Scientist: The target is acylphosphatase-2 from the melanogaster group of fruit flies.

Target sequence: MGIPDIRLLVTLDFEVYGHVQGLNLTKDTRDRCTKAGITGWVKNSKQGTIVGKMQGPKEEVDKLIAWLSSEGSPGCQIDRCDVRNVGNLSRLDYKDFAIRF

Starting nanobody, numbered sequentially: DVQLVESGGGLVQPGGSLRLSCAYSGSISIYAKMDWYRQAPGKERELVAGIGRSFLTGADSTNYADSVKGRFTISRDSAKNTVYLQMNSLKPEDTAVYYCNANNRLNRDYYDYWGQGTQVTVSS

Colleague: Every structure and binding outcome here is predicted from a modelled interface, not measured.

Scientist: The binder's CDR3 Asn107 hydrogen-bonds to the backbone of target Cys81 and Val83. What's N107L likely to do to binding?

Colleague: Likely diminish it. No reliable pose emerges, perhaps because leucine can't supply asparagine's side-chain hydrogen bond.

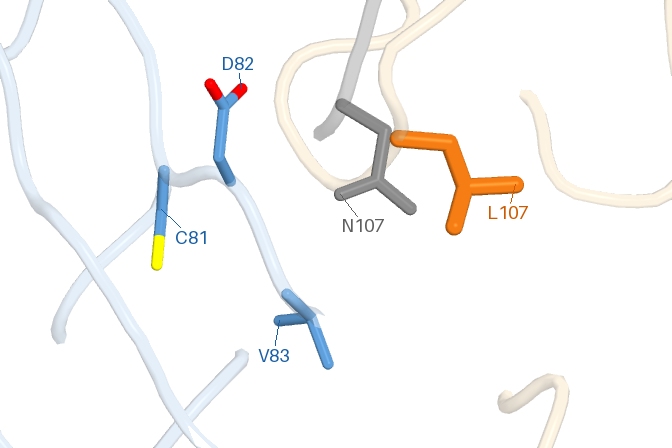
N107L beside target Cys81, Asp82 and Val83, with the old side chain gray, the new one orange and target residues blue. These views use one predicted model apiece and draw its polar contacts as dashes; the discussion ignores those that don't recur across predictions.

Scientist: CDR2 Ser54 rests against target Asp62, and CDR3 Arg105 hydrogen-bonds to target Ile78 and Cys81. Is S54H+R105Y an improvement or a regression?

Colleague: A predicted regression, with an uncertain binding mode. Either new ring might fit poorly, but their effects can't be separated.

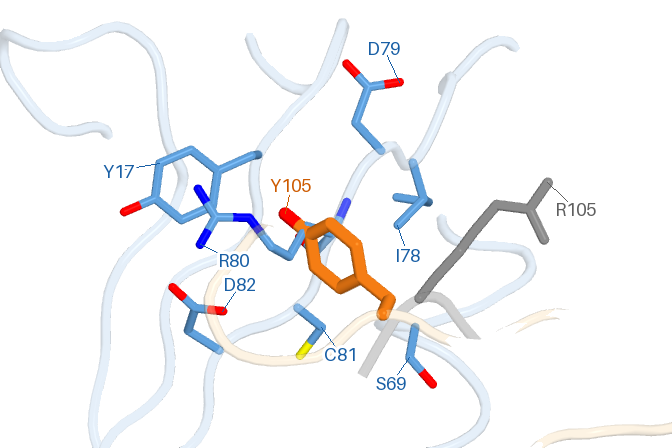
R105Y overlaid on the earlier pose, near target Ile78, Asp79 and Cys81.

Scientist: Tell me plainly whether S54G, trimming that serine beside target Asp62, helps or harms.

Colleague: It's predicted to help, and becomes the incumbent. Gly54 only grazes Asp62, so the benefit may come from extra room or backbone freedom.

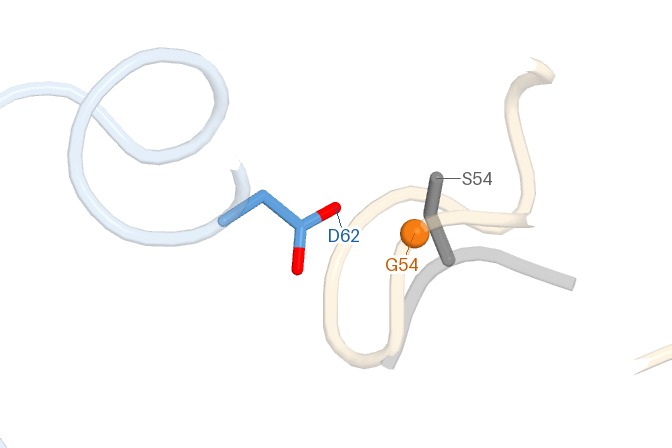
S54G beside target Asp62.

Scientist: Binder Thr57 touches target Lys58 and Glu59 and hydrogen-bonds to Asp62. Leu106 lies against target Ile65, Ser69 and Cys81. What happens with T57Q+L106D?

Colleague: Predicted binding gets much weaker, with no dependable pose. Glutamine may overreach Asp62, or aspartate may put charge on a largely nonpolar patch.

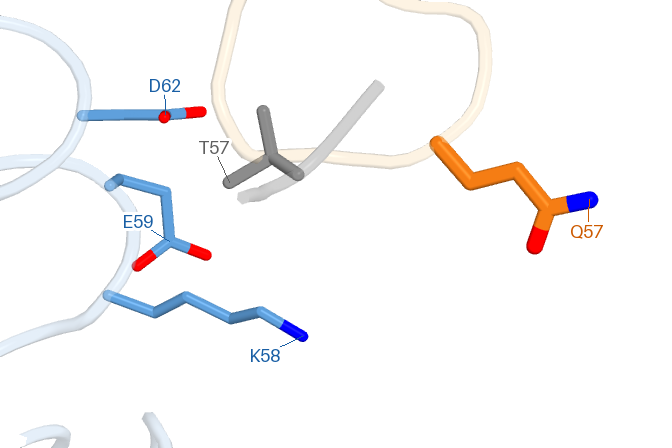
T57Q overlaid on the earlier pose, near target Lys58, Glu59 and Asp62.

Scientist: Binder Phe55 meets target Val83, and its backbone bonds to Asp62. Does F55I reduce affinity?

Colleague: No, it raises predicted affinity, and we keep it. Both contacts persist, so they don't explain the gain. The more compact isoleucine may fit better.

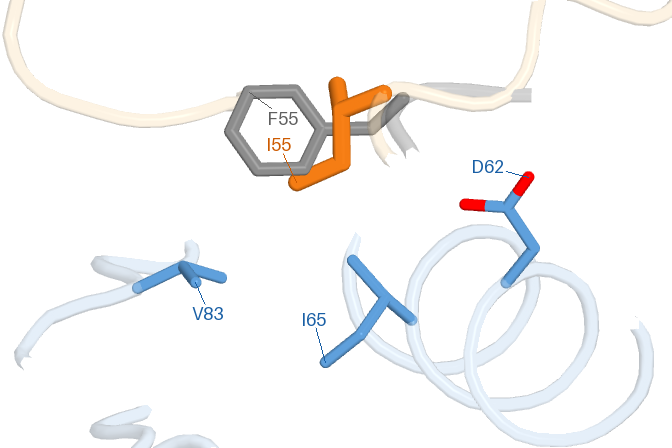
F55I among target Asp62, Ile65 and Val83.

Scientist: Binder Leu106 sits against target Cys81. What's the verdict on L106E?

Colleague: Strongly unfavourable in the prediction, which finds no convincing pose. Burying a carboxylate in leucine's place is probably costly, which would fit the aspartate mutant too.

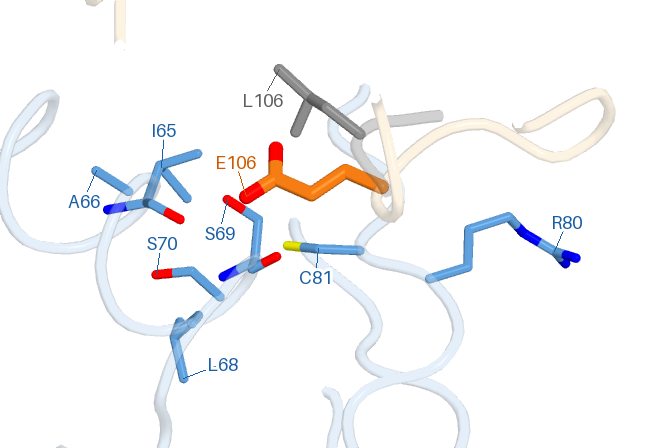
L106E overlaid on the earlier pose, near target Ile65, Ser69 and Cys81.

Scientist: Binder Leu56 contacts target Lys58, Val61 and Asp62, while Leu106 still meets Cys81. What's L56F+L106E likely to do?

Colleague: Likely diminish binding sharply, again leaving the pose unsettled. L106E does that by itself, so this says little about phenylalanine.

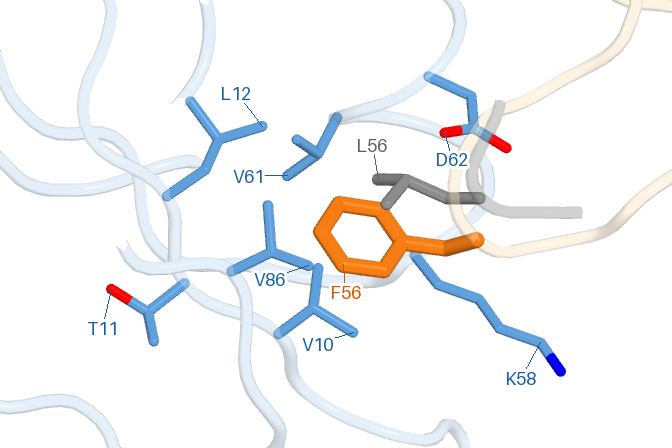
L56F among target Val10, Leu12, Lys58, Val61, Asp62 and Val86.

Scientist: Binder Gly52 has no steady contact, and Tyr110 brushes target Asp79. Is G52M+Y110G an improvement or a regression?

Colleague: A predicted improvement, and the new incumbent. Met52 reaches target Ala66, and Gly110 pairs backbones with Asp79. Binder Lys33 also meets target Ser70, and binder Asp109 forms a salt bridge with target Arg80. Methionine may fill a gap while glycine lets CDR3 approach, but neither earns separate credit.

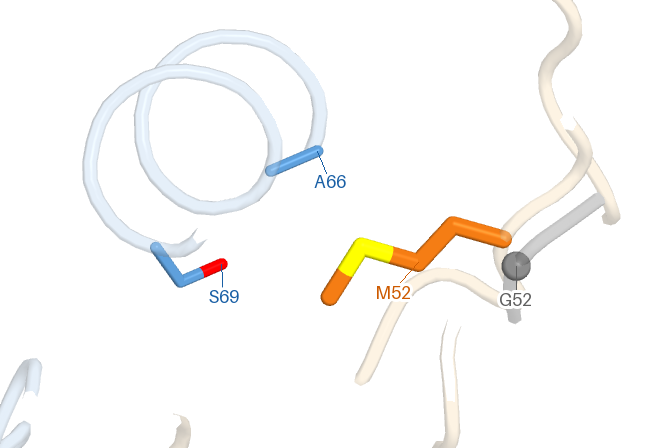
G52M near target Ala66 and Ser69.

Scientist: Binder Gly50 makes no lasting target contact. Does G50S help or harm?

Colleague: Neither, really, by prediction. Serine doesn't engage the target either, and Gly50 stays.

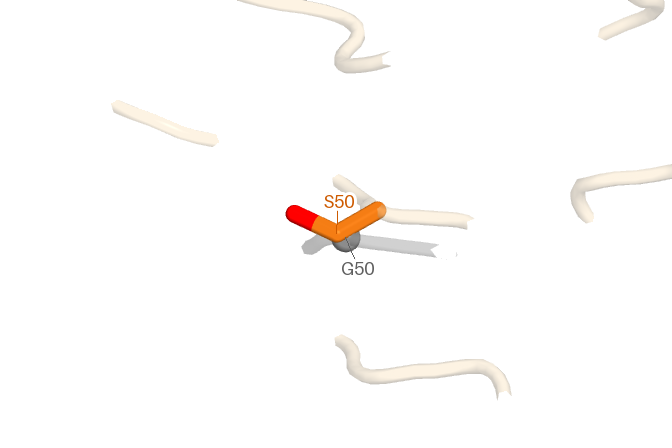
G50S, with no target residue close enough to draw.

Scientist: Binder Leu56 still touches target Lys58, Val61 and Asp62, and Arg108 skims Asp79, Arg80 and Asp82. What happens with L56A+R108S?

Colleague: Predicted binding improves, so both carry forward. Ala56 touches target Val10 and Lys58 and retains the backbone bond to Asp62, while Ser108 remains peripheral. Binder Arg105 and Leu106 gain target Ser69 and Val83, respectively, but the Lys33 contact, Gly110's bond and Arg105's packing against target Ile78 disappear. The loops may settle better, though the contacts give no clear cause.

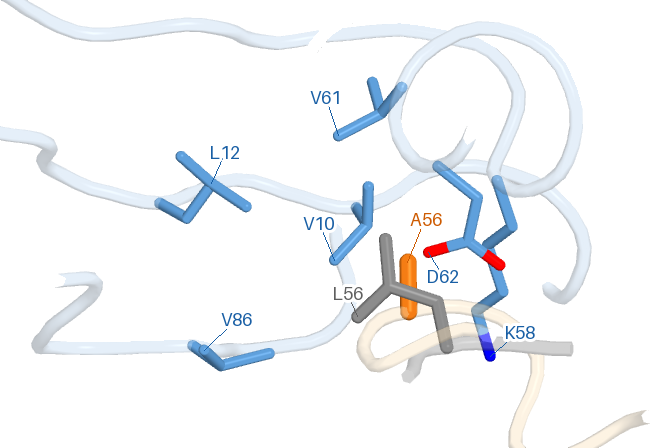
L56A among target Val10, Lys58, Val61 and Asp62.

Scientist: Binder Ile55 lies against target Val83, its backbone bonded to Asp62. Does I55L reduce affinity?

Colleague: Yes, predicted affinity falls. Leucine keeps those contacts, but binder Thr57 stops packing against Asp62. Isoleucine's branch near the backbone may brace the loop better than leucine or phenylalanine can.

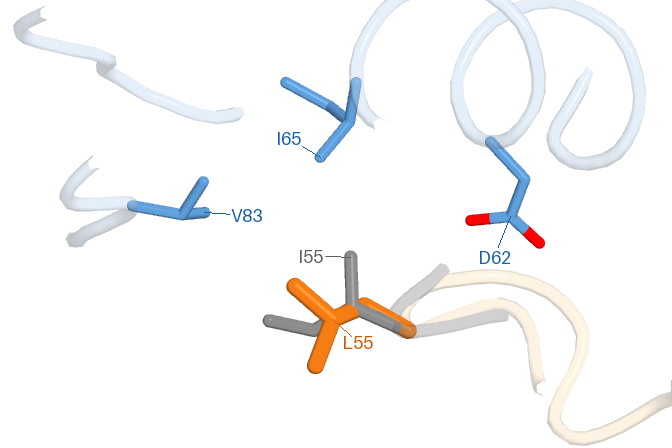
I55L among target Asp62, Ile65 and Val83.

Scientist: Binder Gly54 hardly reaches target Asp62. What's the verdict on G54F?

Colleague: Unfavourable, with far weaker predicted binding. The ring contacts Asp62, but binder Thr57 loses its packing there, and Arg105 loses target Ser69. Bulk probably pushes the loop away, consistent with glycine beating serine and with the histidine mutant's setback.

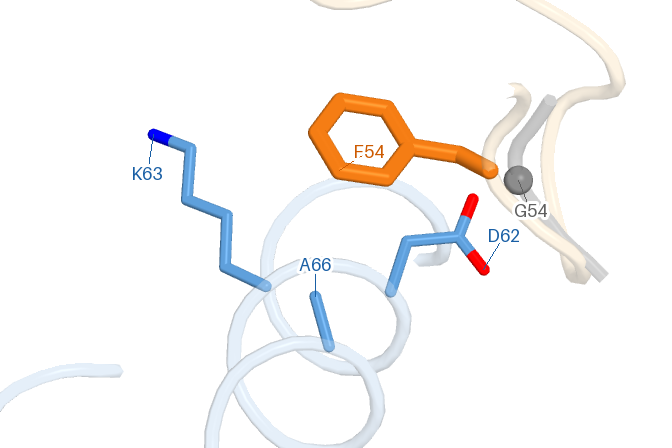
G54F near target Asp62, Lys63 and Ala66.

Scientist: Binder Thr57 touches target Lys58, Glu59 and Asp62, bonding to Asp62 through both backbone and side chain. What's T57L likely to do?

Colleague: Likely diminish binding. Leucine keeps Lys58, Glu59 and the backbone bond, but has no hydroxyl for the carboxylate, which probably matters. Binder Lys33 regains target Ser70, while Leu106 loses target Ile65.

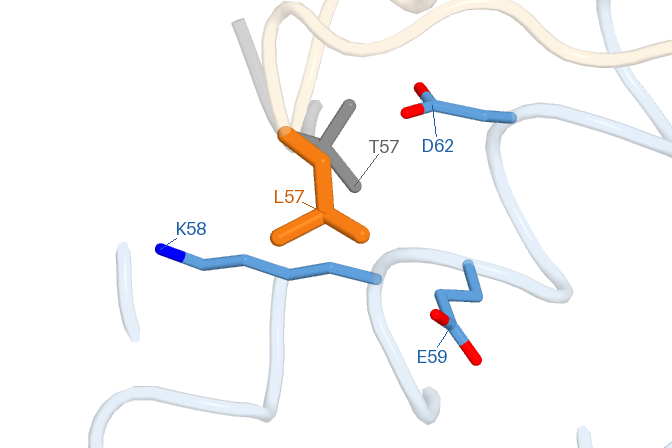
T57L beside target Lys58, Glu59 and Asp62.

Scientist: Is T57Y, replacing that same threonine, an improvement or a regression?

Colleague: A large predicted regression. Tyrosine retains only target Lys58 and the backbone bond to Asp62, though binder Leu106 gains target Ser69. Its hydroxyl presumably sits too far out to replace threonine's.

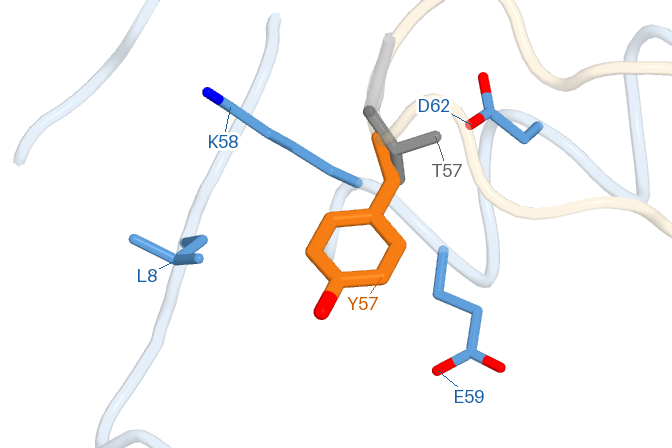
T57Y near target Leu8, Lys58, Glu59 and Asp62.

Scientist: Binder Ala56 touches target Val10 and Lys58, with a backbone bond to Asp62. Does A56F help or harm?

Colleague: It helps in the prediction, and becomes the incumbent. Phe56 keeps those contacts and adds packing against target Leu12, Val61, Asp62 and Val86, apparently filling a hydrophobic pocket. The pose shifts: binder Met52 gains target Ile65 and Ser69, and framework Asn63 meets target Ser70, while Arg105 releases target Ser69, Ile78 and Asp79. L106E may have masked this ring's value earlier, though the background has also changed.

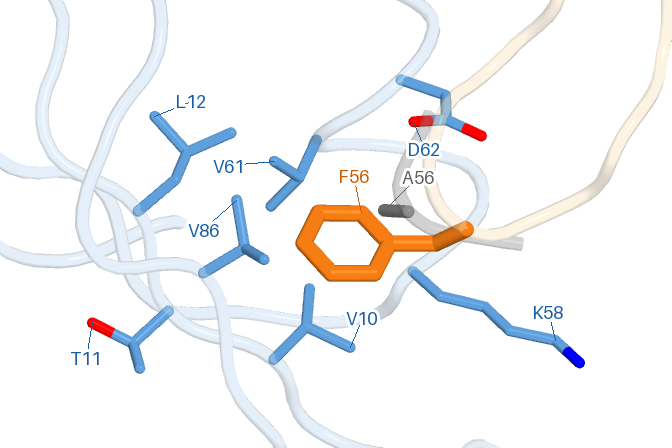
A56F among target Val10, Leu12, Lys58, Val61, Asp62 and Val86.

Scientist: Binder Asn107 now pairs backbones with target Val83. What happens with N107S?

Colleague: Predicted binding gets far weaker. Ser107 loses that bond and merely brushes target Arg80 and Asp82. Binder Thr57 loses packing on target Asp62, and Asn63 loses target Ser70. Since leucine also fares poorly, asparagine may help shape CDR3 for backbone pairing.

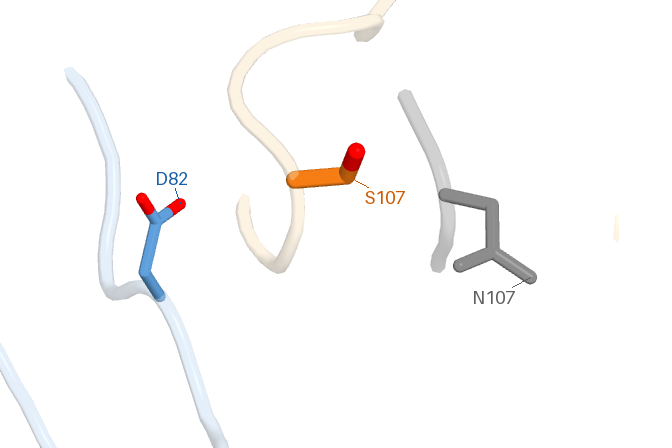
N107S near target Asp82, with the old binder overlaid on the new pose.

Scientist: Which design comes out best?

Colleague: The one carrying G52M+S54G+F55I+L56F+R108S+Y110G. It has a confidently modelled interface and is predicted to bind far better than the start.

Final sequence: DVQLVESGGGLVQPGGSLRLSCAYSGSISIYAKMDWYRQAPGKERELVAGIMRGIFTGADSTNYADSVKGRFTISRDSAKNTVYLQMNSLKPEDTAVYYCNANNRLNSDGYDYWGQGTQVTVSS

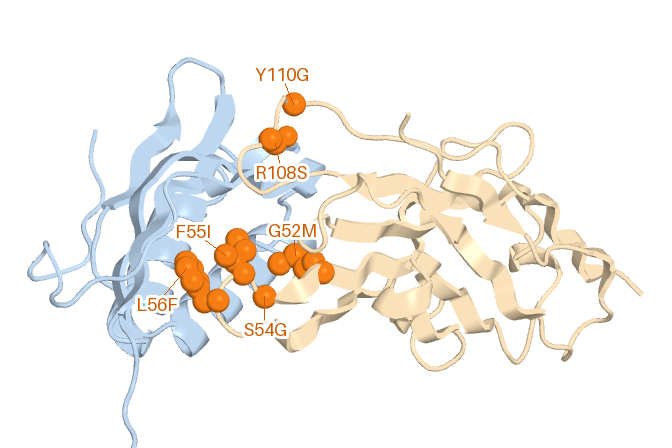
The final complex, target pale blue and binder pale orange, with side chains that differ from the start as orange spheres.

Scientist: So what does this target want?

Colleague: The predictions favor a binder gripping a helix and its neighbouring strand. In CDR2, backbone groups at 55 to 57 and Thr57's short, hydroxyl-bearing side chain hold target Asp62. Position 56 suits an aromatic ring among target Val10, Leu12, Val61 and Val86, position 55 prefers isoleucine against Val83, and 54 does best as glycine. Met52 covers target Ile65, Ala66 and Ser69, though its contribution isn't isolated.

In CDR3, Arg105 and Asn107 pair backbones with target Val83, Ser108 bonds to Arg84, and nonpolar Leu106 covers Val83 and Val86. The predictions disfavor bulk at binder position 54, larger residues at 57, acids at 106, and leucine or serine in place of Asn107.